# Reading a Nanobody Interface, One Change at a Time

The surface at stake combines a strand edge, a loop and a helix. The target is a HicB-like antitoxin domain from Cyanophyceae. The binder covers strand residues such as E9, D11, V18, Y20 and H28, the loop from V21 to A27, and a helix that presents N40, E43, V44, M47 and D51. The patch is mixed: greasy in places, with acidic residues around it.

The binder is a nanobody, a single antibody domain that reaches its target mainly through three loops, CDR1, CDR2 and CDR3. Residues are numbered sequentially along each chain shown.

Target: MKTFTAIIERDSQTNLYVGYVPGFPGAHSQGETLDELQQNLREVIEMLLEDTEPIFETEFIGTQQIILHSA

Starting binder: EVQLQESGGGLVQAGGSLRLSCAASGSISGLITMGWYRQAPGKQREVVAVINTLDHTEYVDSVKGRFTISRDNAKNTVYLQMNSLKPEDTAVYYCNVIYIRGGVRREWGKGTLVTVSS

Predicted structure:
Amino acid sequence: MKTFTAIIERDSQTNLYVGYVPGFPGAHSQGETLDELQQNLREVIEMLLEDTEPIFETEFIGTQQIILHSA
Amino acid sequence: EVQLQESGGGLVQAGGSLRLSCAASGSISGLITMGWYRQAPGKQREVVAVINTLDHTEYVDSVKGRFTISRDNAKNTVYLQMNSLKPEDTAVYYCNVIYIRGGVRREWGKGTLVTVSS
């Protein structure tokens, strides 16, 4: 079993969800719902893994809030 | 059904620059990414650069800072600006598109040869 972490954004112009796997070149997808995005991204990842062994250029560690304290 | 046409390859001296272009036939419904891959003789095809519909870009480490991918939505065209070229960049460069049509699909261009001489 392999797991991948996706960063998900929403394009405000199209209202599509856009996702990608950090450090995995080409592992991007989109969907009208989060479920559709997940299914489409799974298909992209499966396709990429069939071509070559995966080469992860970076490791996803997490997210962190950066707070600016302005007056 | 989507057809891709690359151009811009050729012979260049080390340190030089080339710009590759790839035009897609017609509109691409369900576009996910456009990108460039390369294959040197005797090696596996490898990713060079990818761009998505939010213009997020990715590069293989060996080209970061030297190559820039961009696209023109109106013309369904993706570009690869290659600067500071090295002999190890010599390869056939392939345009690639990934899109959704009943499922995820991928199309490849015919390739354009880039030769970098020392």
């Amino acid at each position: 079993m392999k797991t991948f972490t996706a960063i998900i954004e929403r394009d405000s112009q199209t209202n599509l969800y856009v996702g990608y796997v950090p450090g995995f070149p080409g592992a991007h997808s989109q969907g009208e719902t989060l479920d559709e995005l997940q299914q489409n991204l799974r298909e992209v990842i499966e396709m990429l893994l069939e071509d070559t062994e995966p080469i992860f250029e970076t490791e996803f560690i997490g997210t962190q809030q950066i707070i600016l304290h302005s007056a | 059904e989507v057809q891709l046409q690359e151009s811009g390859g050729g012979l260049v001296q080390a340190g030089g620059s080339l710009r590759l272009s790839c035009a897609a036939s017609g509109s691409i419904s369900g576009l996910i990414t456009m990108g460039w891959y390369r294959q040197a003789p005797g090696k596996q095809r490898e990713v060079v650069a990818v761009i998505n519909t939010l213009d997020h870009t990715e590069y293989v480490d060996s080209v970061k800072g030297r190559f820039t991918i961009s696209r023109d939505n109106a013309k369904n065209t993706v570009y690869l600006q290659m600067n500071s070229l090295k002999p190890e960049d010599t390869a056939v460069y392939y345009c690639n598109v990934i899109y959704i049509r009943g499922g995820v699909r991928r199309e490849w261009g015919k390739g354009t040869l880039v030769t970098v001489s020392s």

Structures and outcomes here are all computed, not measured, and experiments could show different effects on binding.

In the starting model, CDR1 and CDR2 lie over the strands and the G26 loop, while CDR3 runs along the helix. Each step below changes the parent, the best design so far.

## 1. T33→S with V104→I

T33, in the binder's CDR1, packs against the target's H28. V104, in CDR3, nestles among N40, E43, V44 and M47 of the helix, and its backbone hydrogen-bonds to E43. Both changes are conservative: one trims a methyl group, the other adds one.

Together they are predicted to be harmless, ranking level with the parent, which stays in place. S33 now makes only slight contact with H28. I104 keeps the helix packing but loses the backbone hydrogen bond. Such small changes in size may simply matter little here.

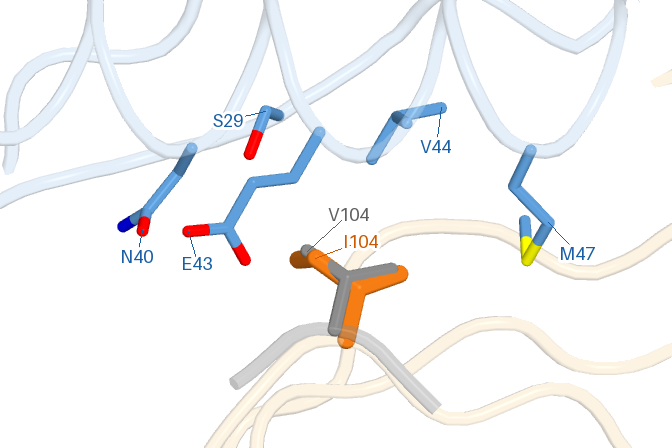
Close-up of the binder's V104→I, with the old side chain in gray, the new one in orange and the target's S29, N40, E43, V44 and M47 in blue. These views use one predicted model apiece and draw its polar contacts as dashes; the discussion ignores those that don't recur across predictions.

## 2. G30→D

G30 sits in CDR1 and only grazes the target's Q30. The change gives this bare position a short, negatively charged side chain.

The variant ranks worse in the prediction, so the parent is kept. D30 has no settled position in the model, and the contacts do not explain the loss.

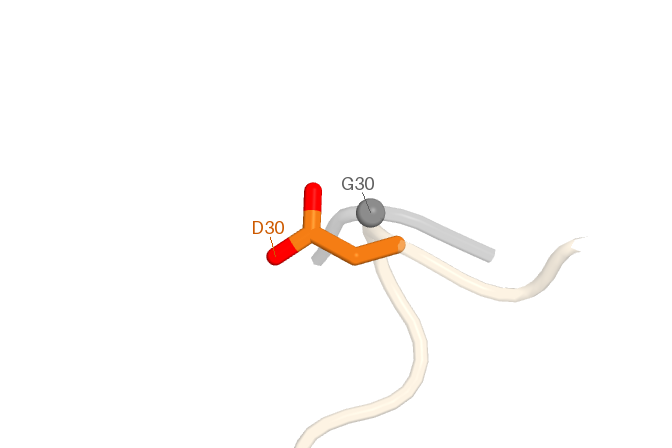
Close-up of G30→D in the binder's CDR1, with no target residue close enough to be drawn.

## 3. T33→Y

Here T33, the CDR1 residue that packs on the target's H28, is exchanged for a much larger aromatic one.

This change is predicted to diminish binding, and the parent carries on. Y33 cannot be placed reliably. A likely reason is size: serine was tolerated here in step 1, alongside another change, whereas a bulky ring may not fit.

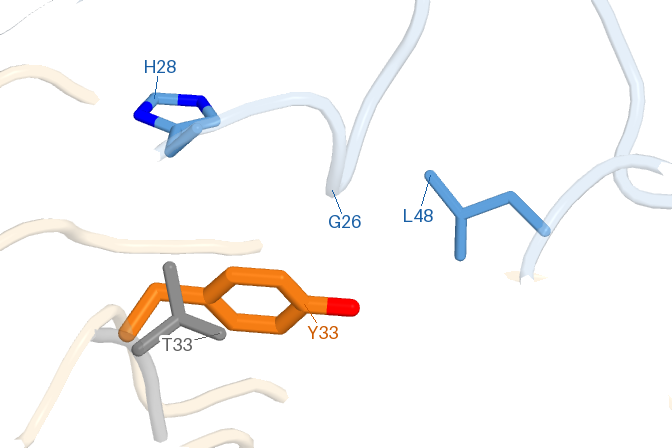
Close-up of the binder's T33→Y near the target's G26, H28 and L48.

## 4. L31→H with I98→W

L31, in CDR1, hydrogen-bonds to the target's Q30 through its backbone. I98, in CDR3, packs on M47 of the helix. The first change swaps a greasy side chain for a polar one; the second brings in a large aromatic.

The pair comes out behind in the prediction and is not carried forward. Neither new side chain takes up a dependable position, and the test cannot say which change does the harm. Tryptophan's bulk beside M47 is one possible cause.

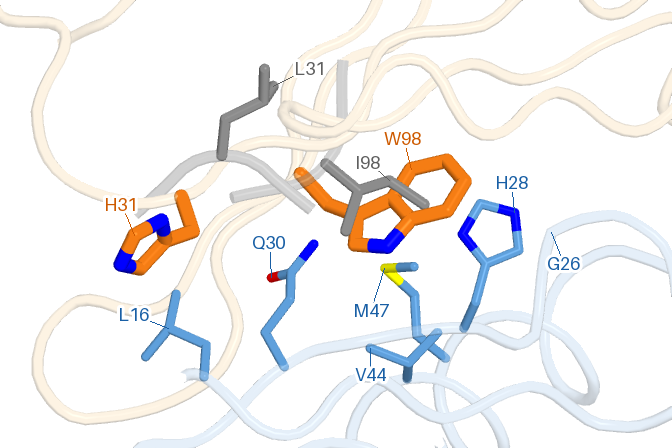
Close-up of the binder's L31→H and I98→W, with the target's L16, G26, H28, Q30, V44 and M47.

## 5. L54→V with E58→M

Both residues belong to CDR2. L54 packs on the target's D11 and V18. E58 packs on P25 and H28, and its side chain hydrogen-bonds to H28 and to the backbone of G26. The changes shorten a greasy side chain and replace a charged one with a greasy one.

Predicted binding is about the same, and the parent remains. V54 keeps D11 but loses V18. M58 gives up the hydrogen bonds and packs on F24, P25 and H28. Greasy contact may be making up for the lost polar contact.

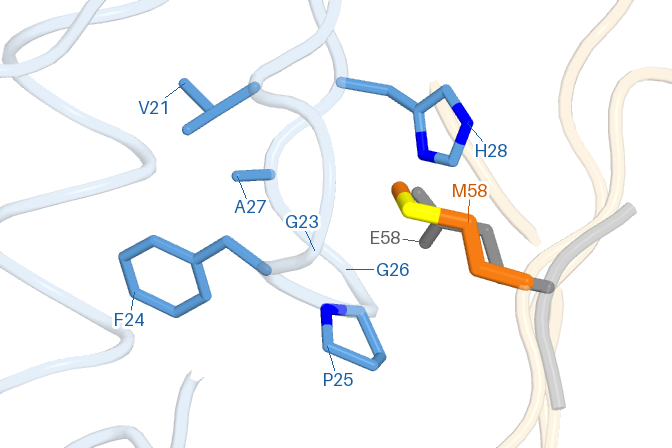
Close-up of the binder's E58→M over the target's loop, including F24, P25, G26 and H28.

## 6. Y59→N

Y59, near the end of CDR2, brushes the target's E57 at the margin of the interface. Asparagine is smaller and lacks the ring.

The change is predicted to be harmless, giving no reason to replace the parent. N59 touches E57 just as lightly, which fits a position that contributes little.

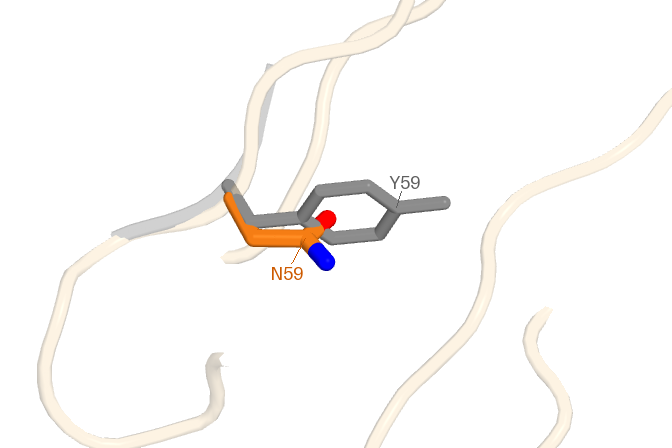
Close-up of the binder's Y59→N, with no target residue close enough to be drawn.

## 7. N52→Y

N52 lies in CDR2, where it packs on the target's H28 and hydrogen-bonds to it. Tyrosine keeps a polar group but adds a large aromatic ring.

This change is predicted to boost binding, and the design carrying Y52 becomes the new parent. Y52 packs on the target's Y20, G26 and H28, and its side chain hydrogen-bonds to the backbone of G26. Nearby, I32, T33 and T53 gain hydrogen bonds to H28, while L31 loses its bond to Q30. The broad ring probably covers this patch better than asparagine can.

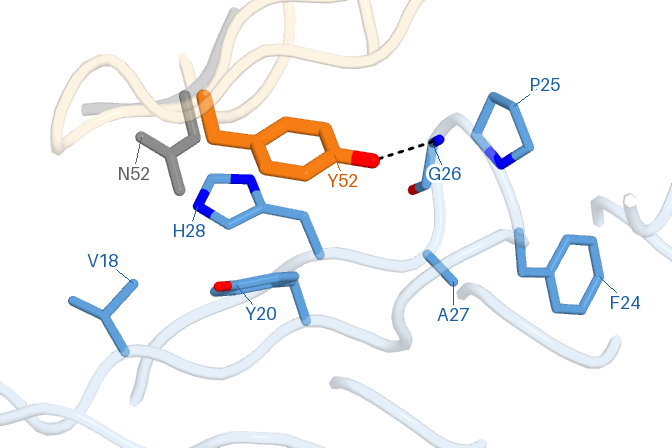
Close-up of the binder's N52→Y beside the target's Y20, G26 and H28, with V18, F24, P25 and A27 around them.

## 8. Y52→R

The same position now trades its aromatic ring for a long, positively charged side chain. In the parent, Y52 covers Y20, G26 and H28 and bonds to the backbone of G26.

The prediction puts this variant far behind, and Y52 stays. R52 finds no stable place in the model. Losing the ring's packing is a plausible cause, since a flexible charged chain is a poor substitute for it.

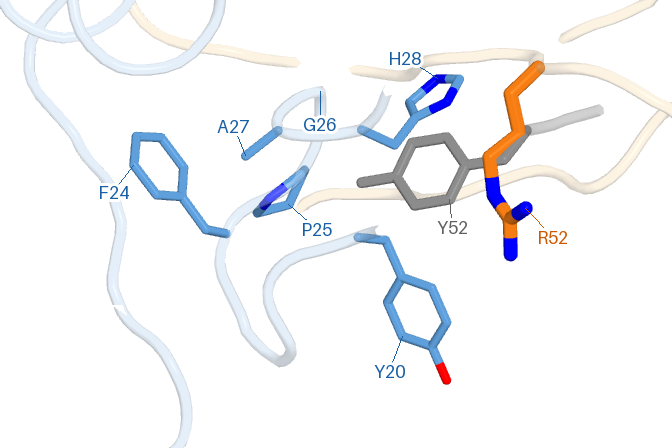
Close-up of the binder's Y52→R near the target's Y20, F24, P25, G26, A27 and H28.

## 9. Y52→R with L54→I

Arginine at 52 is paired here with a subtle change at 54. The parent's L54 packs on the target's E9, D11 and V18; isoleucine is equally greasy but differently shaped.

Again the variant ranks far worse, and the parent is unchanged. Neither new side chain is placed with confidence. Arginine alone gave a similarly large loss, so this pair reveals little about I54 itself.

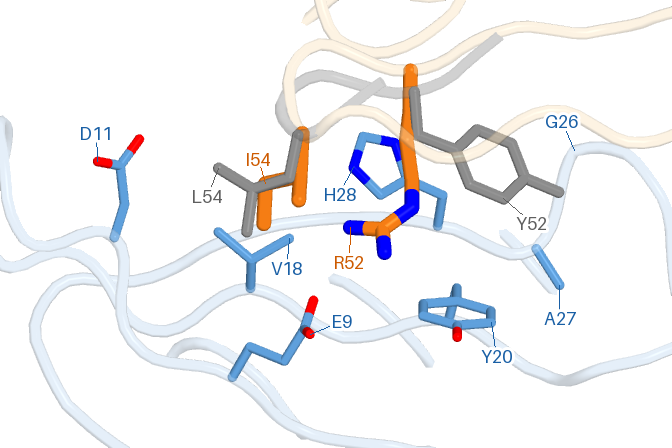
Close-up of the binder's Y52→R and L54→I, laid onto the earlier design's pose, with the target's E9, D11, V18, Y20, G26, A27 and H28.

## 10. I100→H with V104→A

Both changes fall in CDR3, above the helix. I100 packs on the target's N40, and V104 packs on E43, V44 and M47. Histidine brings polarity, while alanine removes bulk.

The pair comes out ahead in the prediction and becomes the new parent. H100 still packs on N40 and adds a hydrogen bond to the target's S29. A104, though smaller, still packs on E43, V44 and M47. The smaller residue may let CDR3 sit comfortably on the helix, but this step cannot divide the credit.

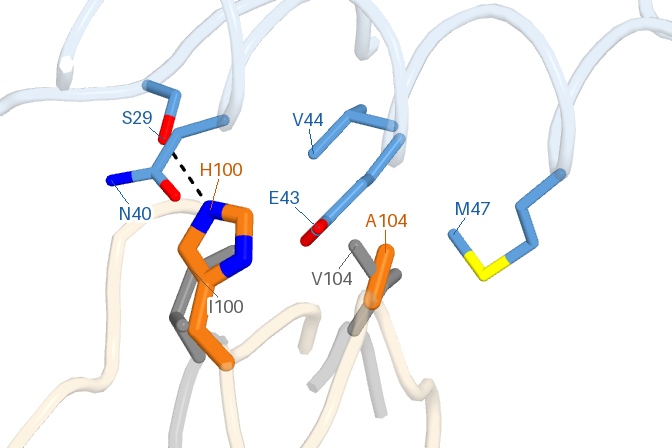
Close-up of the binder's I100→H and V104→A against the target's S29, N40, E43, V44 and M47.

## 11. S29→F with G30→R

These neighbors in the binder's CDR1 make no lasting contact with the target in the parent. The changes add a large aromatic ring and a long positive chain.

Together they are predicted to be very harmful, so the parent stands. F29 still finds no lasting contact, and R30 only skims the target's L16 and Q30. Meanwhile I32 and T33 lose their hydrogen bonds to H28, and Y52 loses its packing on Y20. The added bulk may disturb the loop, though the pair does not show which change is responsible.

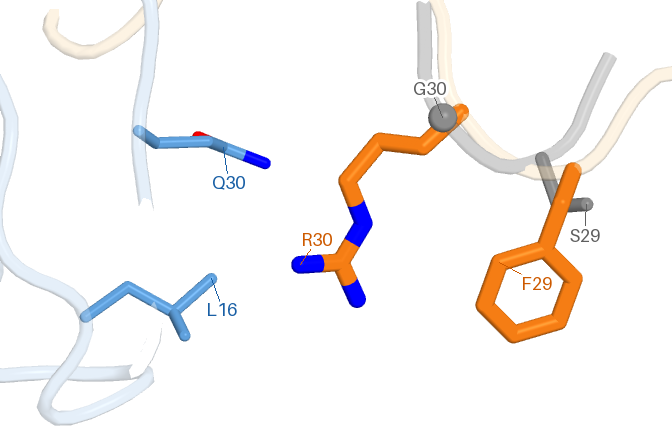
Close-up of the binder's S29→F and G30→R, with the target's L16 and Q30.

## 12. A104→Y

A104 is the small CDR3 residue resting on the target's E43, V44 and M47. Tyrosine puts a large ring in its place.

The variant ranks worse, and A104 is retained. Y104 does gain a hydrogen bond to the target's S29 and packs on N40, E43 and V44, but it loses M47. Elsewhere, I98 loses V44, I32 loses Q30 and V60 loses F56. The ring is probably too large to fit without displacing its neighbors.

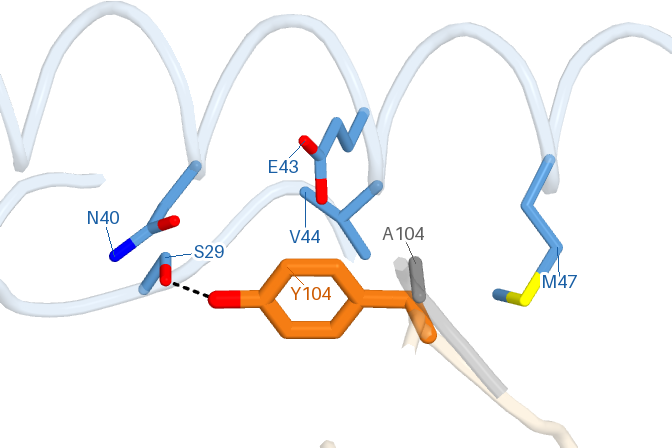
Close-up of the binder's A104→Y against the target's S29, N40, E43, V44 and M47.

## 13. Y52→N

This change restores the original asparagine at 52 while keeping H100 and A104. It removes the ring that packs on the target's Y20, G26 and H28.

Binding is predicted to diminish, and the parent keeps Y52. N52 packs only on H28, and I32 and T53 lose hydrogen bonds to that same residue. H100 gains one to E43. The result mirrors step 7, and lost aromatic packing again seems the simplest reason.

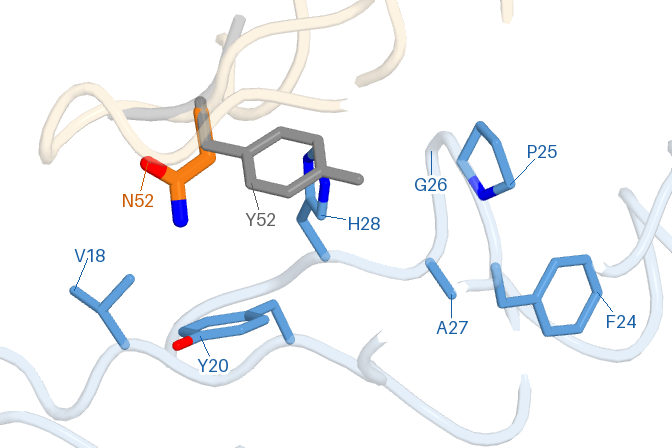
Close-up of the binder's Y52→N near the target's V18, Y20, F24, P25, G26, A27 and H28.

## 14. H100→L

H100, in CDR3, hydrogen-bonds to the target's S29 and packs on N40. Leucine is similar in bulk but cannot form that bond.

The outcome is a tie in the prediction, so the parent holds. L100 keeps the packing on N40, while I98 loses its contact with V44. The bond to S29 may therefore add little.

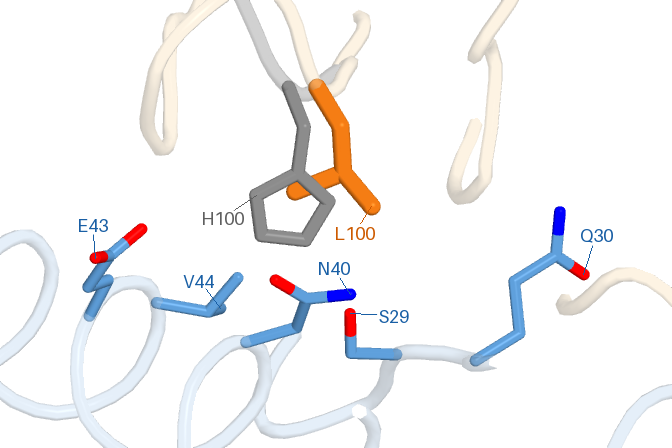
Close-up of the binder's H100→L, with the target's S29, Q30, N40, E43 and V44.

## 15. I98→L

I98, in CDR3, packs on the target's V44 and M47. Leucine has the same size and greasiness but branches differently.

Even so, the change is predicted to be harmful and is not adopted. L98 keeps M47 and reaches G26 but leaves V44, and H56 loses its packing on E9. New hydrogen bonds from T53's backbone to H28 and from H100 to E43 do not rescue the ranking. Side-chain shape is the likely issue.

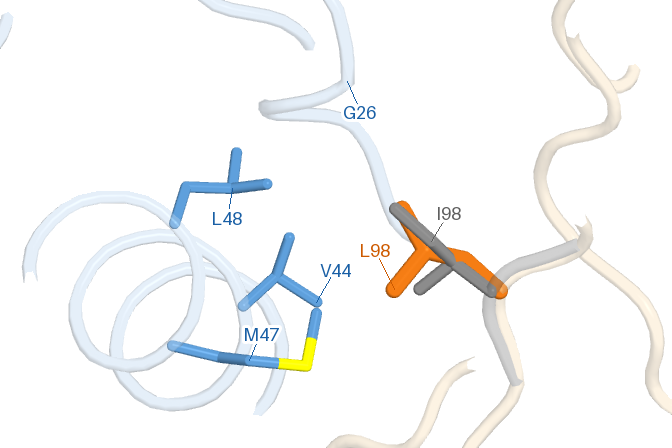
Close-up of the binder's I98→L near the target's G26, V44, M47 and L48.

## 16. G30→R with Y59→F

G30, in CDR1, has no lasting target contact, and Y59, in CDR2, lightly touches the target's F56. One change adds a long positive chain; the other removes only a hydroxyl.

The two together are predicted to be harmless, and the parent stays. R30 still makes no steady contact, and F59 touches F56 as lightly as before. Both positions seem to lie at the margin. Since R30 is tolerated here, F29 becomes the likelier source of the harm in step 11, though this remains unproven.

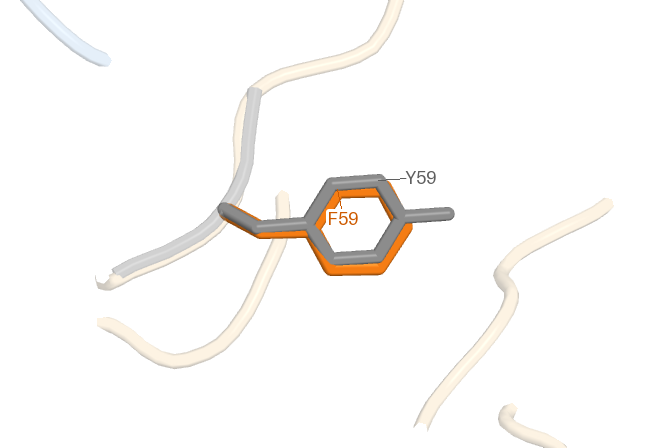
Close-up of the binder's Y59→F, with no target residue close enough to be drawn.

## The design that remains

The best design is the parent from step 10, which carries N52→Y, I100→H and V104→A. It is predicted to rank far better than the starting binder, on an interface modelled with moderate confidence.

Final binder: EVQLQESGGGLVQAGGSLRLSCAASGSISGLITMGWYRQAPGKQREVVAVIYTLDHTEYVDSVKGRFTISRDNAKNTVYLQMNSLKPEDTAVYYCNVIYHRGGARREWGKGTLVTVSS

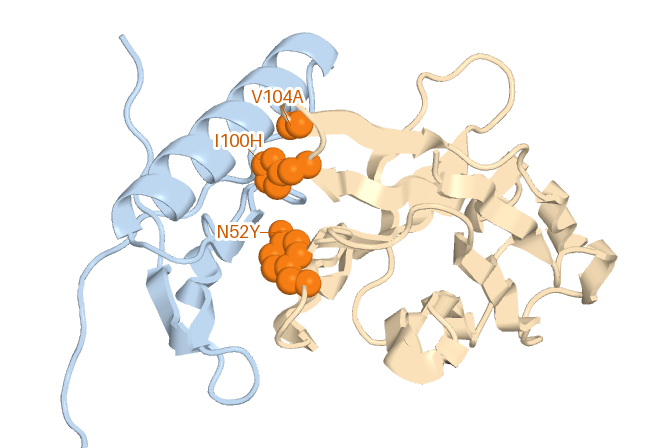
The whole final complex, with the target in pale blue, the binder in pale orange and the side chains that differ from the start as orange spheres.

## What this target wants from a binder

The predictions favor an aromatic side chain at binder position 52, over the target's Y20, G26 and H28. This is the clearest lesson: tyrosine beats asparagine in both directions, and arginine ranks far worse.

Against the helix, they favor isoleucine at 98, facing V44 and M47; leucine does worse, and tryptophan fails as part of a pair. Position 104 favors a small residue. Alanine belongs to a winning pair and tyrosine loses, while valine and isoleucine rank alike in the starting background. Position 100 is flexible, accepting histidine or leucine beside N40.

In CDR1, position 33 suits a small residue near H28, and tyrosine there is best avoided. Aspartate at 30 is also unfavorable, and adding bulk at 29 looks risky.

Some contacts are suggestive but were never varied: H56 with the target's E9, and R106, whose positive charge pairs with the acidic D51 and E53. It seems sensible to keep them. Position 59 tolerates change, and so, less certainly, do 54 and 58, which were changed together. These edges offer freedom, while the Y20–G26–H28 patch and the helix around V44 and M47 call for a close fit.